The surface that this antibody Fv covered on the reactive intermediate deaminase TdcF was made mostly of loops. It offered a nonpolar stretch of valine and proline, a loop rich in glycine and threonine, and a charged patch where acidic side chains lay near an arginine.

Target sequence: MAQVIPVDLPDLGQPFSWATRAAGMTFTAQGPVRGDGTIETGSIEAQARLTFENLRRTLAAGGLRLHDVAQVLIYLTEDEDMRAVDRVYRTFFDAPYPNRSTVVVKALVVPGMRIEIVAYAAACDAPARATTNSPI

Starting design: VH: QVQLVQSGAEVKKPGSSVKVSCKASGGDFSYHIVSWVRQAPGQGLEWMGGIFSLFVTTNYAQKFQGRVTITADESTSTAYMELSSLRSEDTAVYYCARTTRKGSSGLALDIWGQGTMVTVSS VL: DIQMTQSPSTLSASVGDRVTITCRASQSIERYLAWYQQKPGKAPKLLIYKSKYLESGVPSRFSGSGSGTEFTLTISSLQPDDFATYYCQQALSYPLTFGGGTKVEIK

All structures and binding effects here were computed, by building models of the interface and scoring them, and none was measured. Binder residues are marked HC (heavy chain) or LC (light chain), unmarked residues belong to the target, and numbering runs sequentially along each chain.

At the start, HC Y31, HC I33, HC F52 and HC F55 gathered around the target's V109, V110 and P111, while charged LC residues met E78, E80 and R114. Each step was made on the baseline, the best design up to that point, and compared with it.

The first step, S to N at position 93 of the LC, improved the modelled interface. The serine had only grazed T41 and G42, whereas the asparagine hydrogen-bonded to T41 and rested against G42. Its longer amide side chain probably bridged a gap that the hydroxyl could not. Although HC L107 lost contact with G112, the mutation entered the baseline.

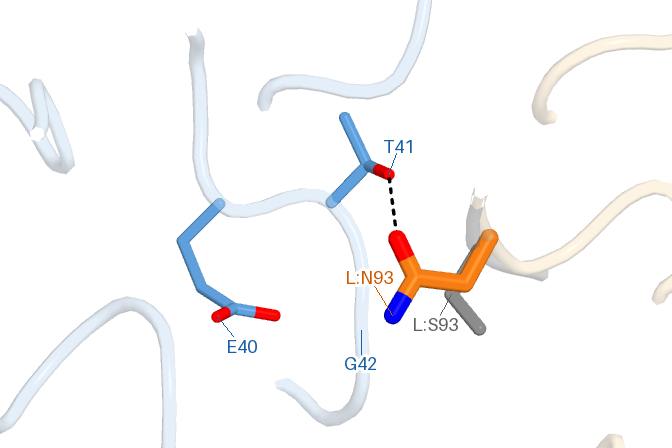
S to N at LC position 93 beside E40, T41 and G42, with the old side chain gray, the new one orange and target residues blue. Throughout, dashed lines are the polar contacts of just the one model drawn; the text goes by what most predictions agree on, which may be fewer bonds.

Pairing L to I at HC position 54 with E to D at LC position 30 gave a design that scored below the baseline. HC I54 kept the leucine's backbone hydrogen bond and packing with Q14. LC D30 kept the salt bridge to R114 but lay close to the negative charge of D81. Repulsion is a plausible cause, though the two mutations were not separated.

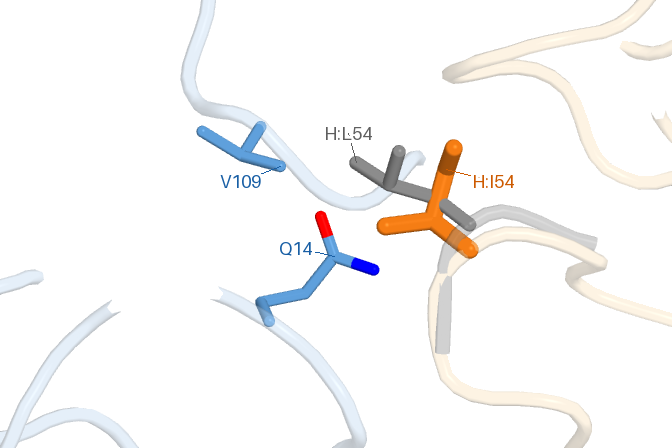
L to I at HC position 54, with Q14 and V109.

With F to H at position 52 and S to G at position 104, both in the HC, the modelled interface deteriorated sharply. The phenylalanine had spanned V109, V110 and P111, but the smaller, more polar histidine reached only V110. The serine's hydrogen bonds and packing with T77 and E78 gave way to a backbone hydrogen bond to E78. HC F55 also came away from L12, and HC T57 from G37. This step alone could not apportion the loss.

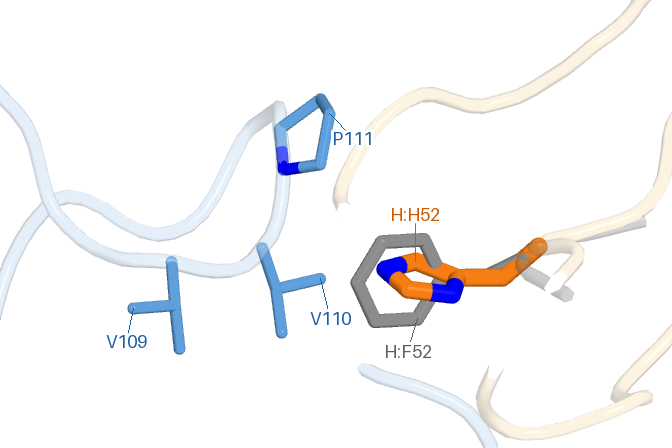
F to H at HC position 52, with V109, V110 and P111.

E to W at LC position 30 scored far below the baseline. The glutamate had formed a salt bridge with R114, and the tryptophan variant could not be placed reliably, so its contacts are unknown. Trading a charge partner for a bulky ring may have suited this polar patch poorly.

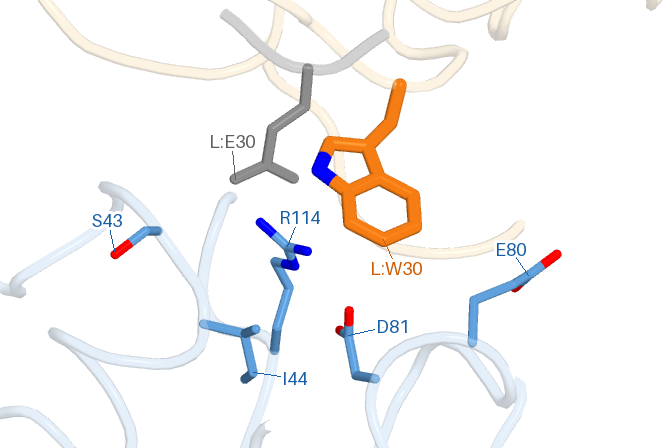
E to W at LC position 30, with S43, I44, E80, D81 and R114.

After F to L at HC position 55, the Fv was predicted to bind more weakly. Leucine still lay against L12 and Q14 but no longer reached V110. Both side chains are hydrophobic, so the breadth of the ring seems to have mattered, letting one residue cover separate target loops.

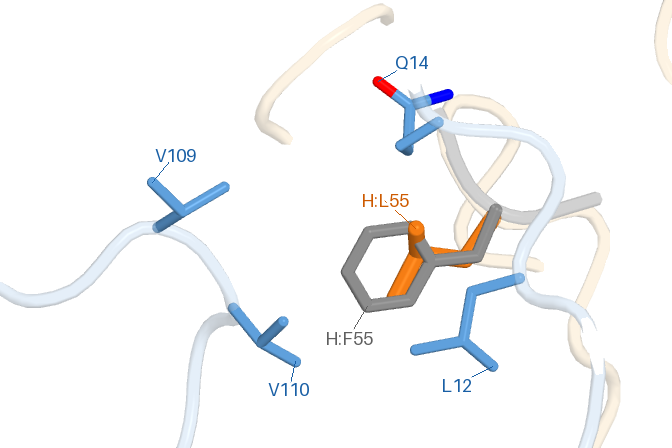
F to L at HC position 55, with L12, Q14, V109 and V110.

On its own, S to G at HC position 104 scored about level with the baseline and was not kept. Glycine gave up the serine's hydrogen bonds to T77 and E78 and hardly met either residue. Such bonds can be worth little when water makes an equally good partner. The result pointed to HC H52 as the likelier cause of the earlier sharp loss.

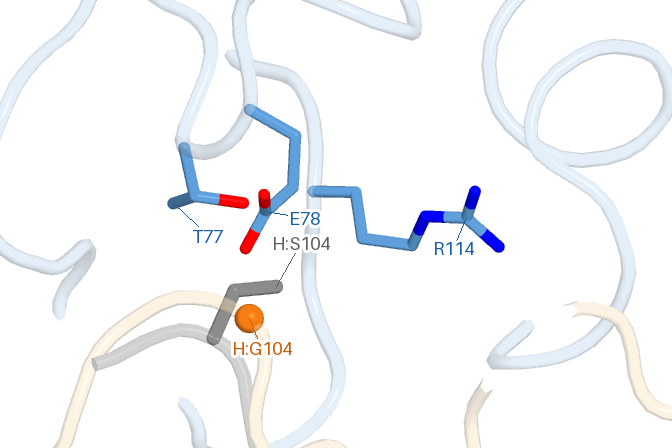
S to G at HC position 104, with T77, E78 and R114.

The next step combined F to L at HC position 55 with N to S at LC position 93, and it scored far below the baseline. The leucine again missed V110, and the restored serine lost the hydrogen bond to T41. HC T57 and HC T99 parted from G37 and P111 respectively, while LC E30 came near the like charge of E45. The drop exceeded that for HC L55 alone, supporting the value of LC N93.

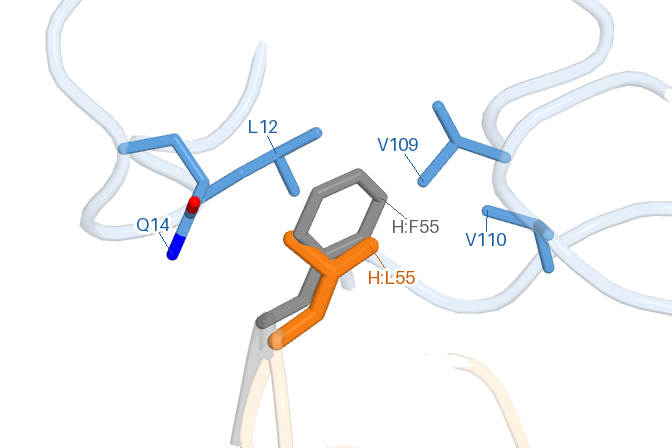
F to L at HC position 55 in the paired variant, with L12, Q14, V109 and V110.

N to I at HC position 59 left predicted binding essentially unchanged. Isoleucine settled against T38, which the asparagine had only brushed, but the added contact brought no evident benefit, and the baseline kept its asparagine.

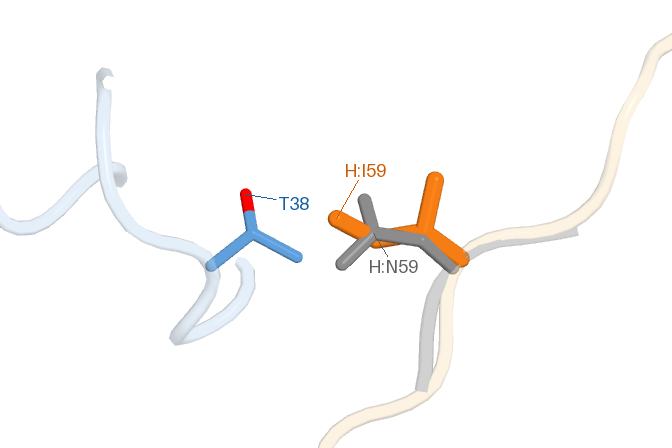
N to I at HC position 59, with T38.

The modelled interface deteriorated with I to L at HC position 33. Both isomers lay against P111, so the contacts do not explain the difference. Isoleucine branches closer to the backbone and may have fitted the proline ring more snugly.

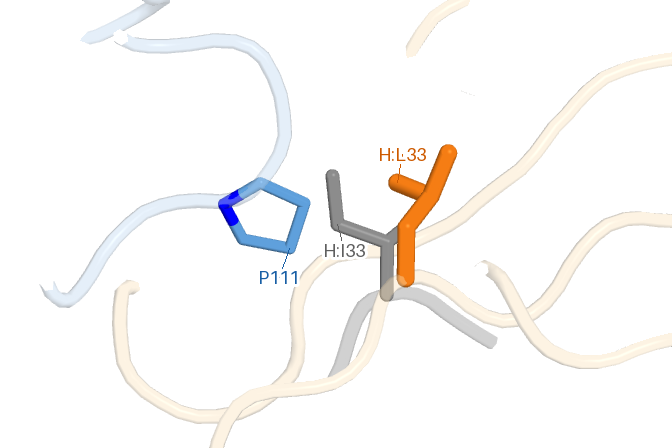
I to L at HC position 33, with P111.

Making I to F at position 33 together with G to S at position 103, both in the HC, weakened predicted binding. Phenylalanine maintained contact with P111. The serine, replacing a glycine that scarcely reached K106, hydrogen-bonded to that residue's backbone and touched T77 and A107, and HC L107 regained G112. Against these gains, HC R101 lost its hydrogen bonds to the L108 and V109 backbone, HC S104 lost its packing with T77, and LC E30 approached E45. The new contacts may have cost more valuable ones, but neither mutation could be singled out.

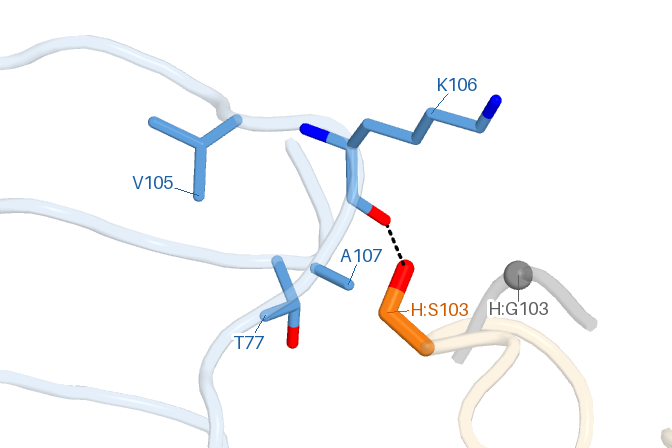
G to S at HC position 103, with T77, V105, K106 and A107.

R to V at HC position 101 scored below the baseline. Arginine had hydrogen-bonded to the backbone of L108 and V109, whereas valine merely skimmed A107. A nonpolar loop still exposes polar backbone groups, and a short hydrocarbon side chain has neither the reach nor the donors to engage them, which probably explains the loss.

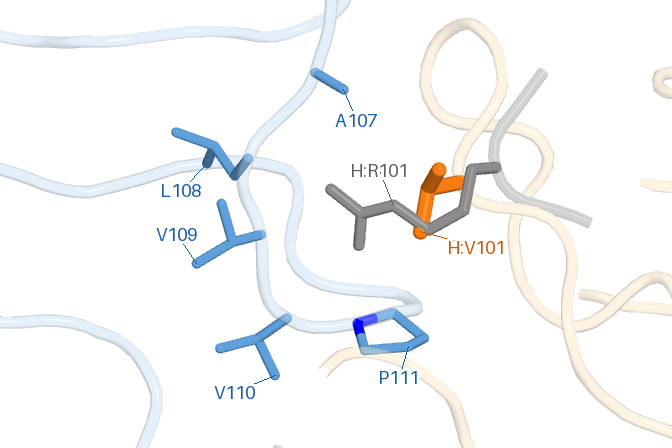
R to V at HC position 101, with the target loop from A107 to P111.

With L to D at HC position 107, the Fv was predicted to bind much more weakly. Leucine had rested on P111, and modelling gave no trustworthy arrangement for the aspartate variant. A likely reason is the cost of stripping water from a carboxylate beside a proline ring that offers it no partner.

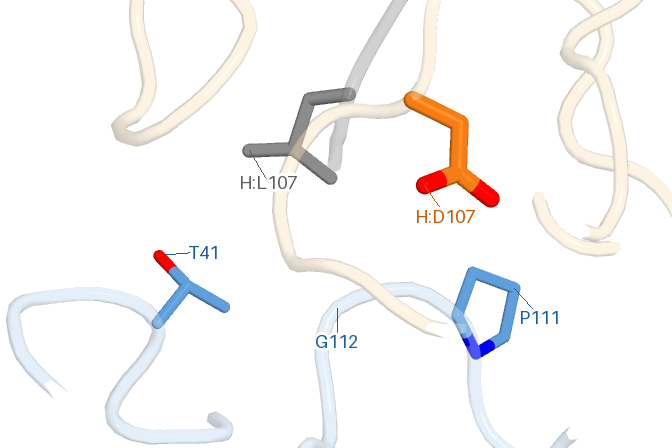
L to D at HC position 107, with T41, P111 and G112.

T to E at HC position 57 made the modelled interface deteriorate. Threonine had sat against G37, while the longer glutamate lay on T38 and hydrogen-bonded to the backbone of I39. Meanwhile HC T99 lost touch with P111. The new bond perhaps failed to repay that loss and the cost of confining a flexible, charged side chain.

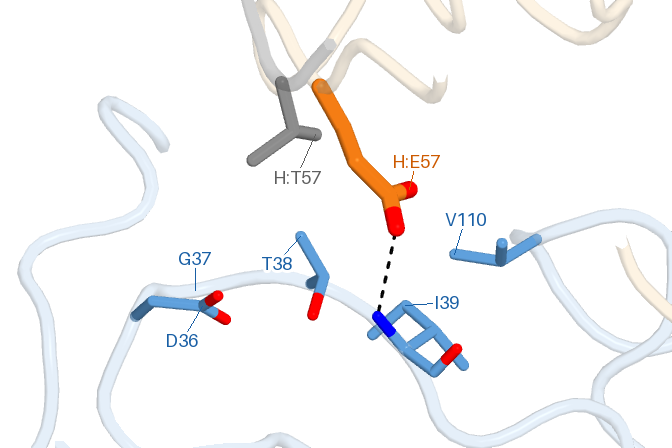
T to E at HC position 57, with D36, G37, T38, I39 and V110.

A design with H to R at HC position 32 scored much the same as the baseline and was set aside. Histidine and arginine each made only glancing contact with P111, suggesting that this position took little part in recognition.

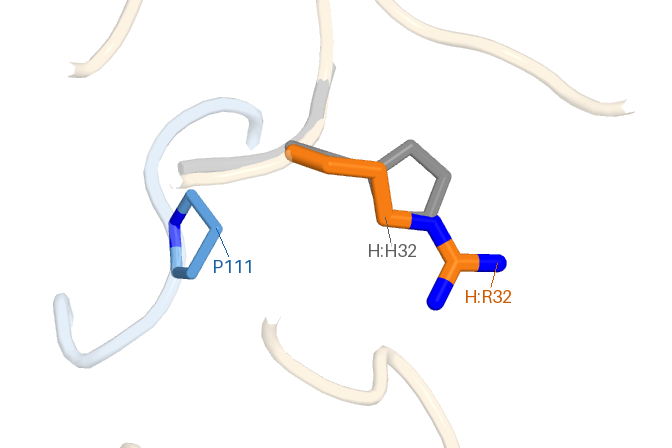
H to R at HC position 32, with P111.

Predicted binding weakened after I to P at HC position 33. Proline still met P111, and HC F55 even gained contact with I39, so the contacts give no clear cause. Leucine, phenylalanine (in a pair) and proline had now all touched P111 in designs that scored below the baseline, which suggests that the particular shape of isoleucine counted.

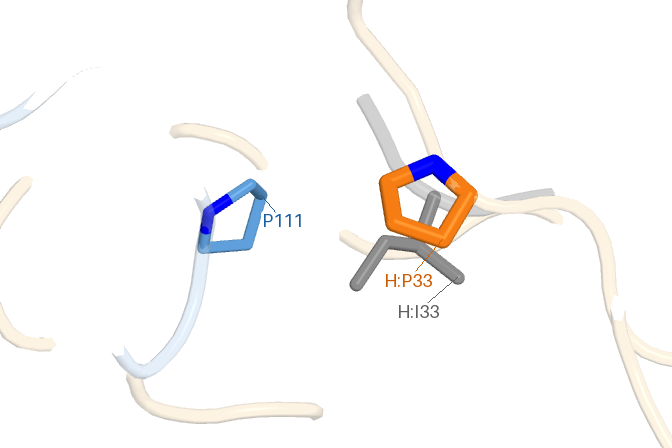
I to P at HC position 33, with P111.

L to N at position 54 and G to P at position 103, made together in the HC, scored above the baseline. Asparagine gave up the leucine's packing with Q14 but kept the backbone hydrogen bond to it. Proline pressed against K106, which glycine had hardly reached, although HC S104 lost its packing with T77. Proline may have stiffened its loop, and asparagine may have been more comfortable in water. Neither was tested alone, and both were carried forward.

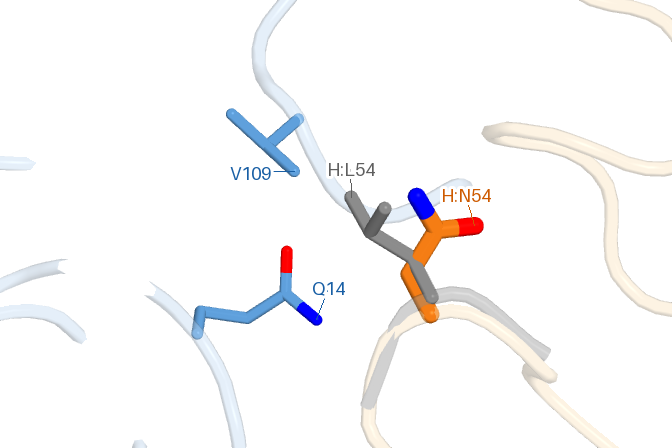
L to N at HC position 54, with Q14 and V109.

With L to F at LC position 92, the Fv was predicted to bind more tightly than this new baseline. Leucine had been only loosely in touch with T41, G42 and R114. Phenylalanine lay against G42 and S43, and its backbone hydrogen-bonded to that of G42. LC Y94 gained contact with T41, while LC N93 lost a hydrogen bond to the G42 backbone. Glycine leaves the main chain exposed, which probably gave the flat ring a good resting place. The mutation was kept.

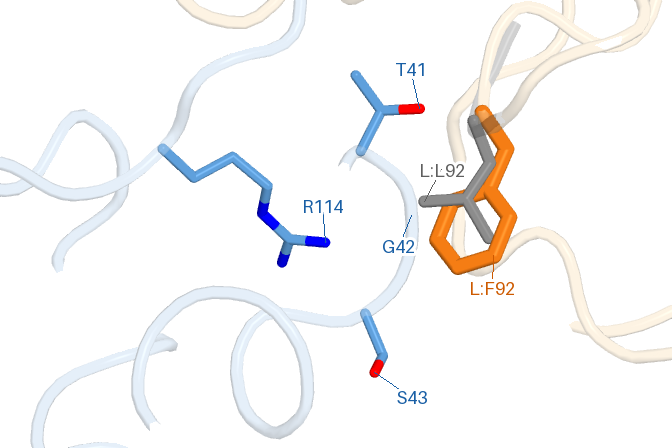
L to F at LC position 92, with T41, G42, S43 and R114.

That design was the best overall, carrying HC N54, HC P103, LC F92 and LC N93. It scored far above the starting design, and its interface was modelled with confidence.

Final design: VH: QVQLVQSGAEVKKPGSSVKVSCKASGGDFSYHIVSWVRQAPGQGLEWMGGIFSNFVTTNYAQKFQGRVTITADESTSTAYMELSSLRSEDTAVYYCARTTRKPSSGLALDIWGQGTMVTVSS VL: DIQMTQSPSTLSASVGDRVTITCRASQSIERYLAWYQQKPGKAPKLLIYKSKYLESGVPSRFSGSGSGTEFTLTISSLQPDDFATYYCQQAFNYPLTFGGGTKVEIK

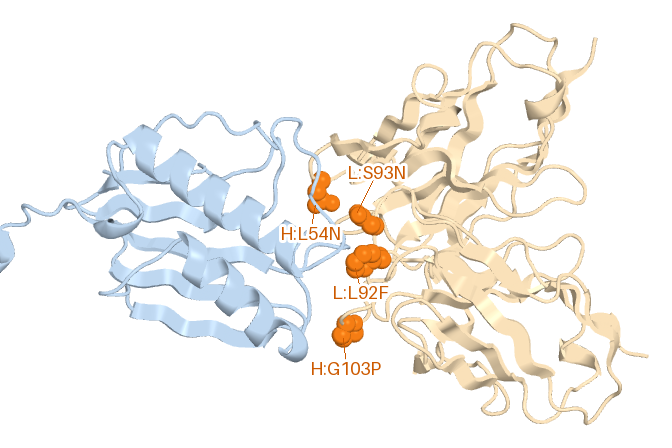
The whole final complex, with the target pale blue, the binder pale orange and the side chains that differ from the start as orange spheres.

The predictions favored a close-fitting, largely nonpolar cover over V109, V110 and P111, with isoleucine at HC 33, phenylalanine at HC 52 and HC 55, and leucine at HC 107. They also favored a long hydrogen-bond donor, arginine at HC 101, to reach the backbone of the same loop. Along T41 to S43 they preferred an aromatic ring at LC 92 and an amide at LC 93, while asparagine at HC 54 and proline at HC 103 were supported only as a pair. The charged patch remained matched by opposite charges, with LC E30 facing R114 and the untested LC R31 and LC K50 facing E80 and E78.

The mutations tried singly at HC 32, HC 59 and HC 104 made little difference. What the predictions advised against was charged or smaller side chains in the nonpolar cover, a bulky neutral ring at LC 30, glutamate at HC 57, and new peripheral contacts gained at the expense of the hold on L108 to P111.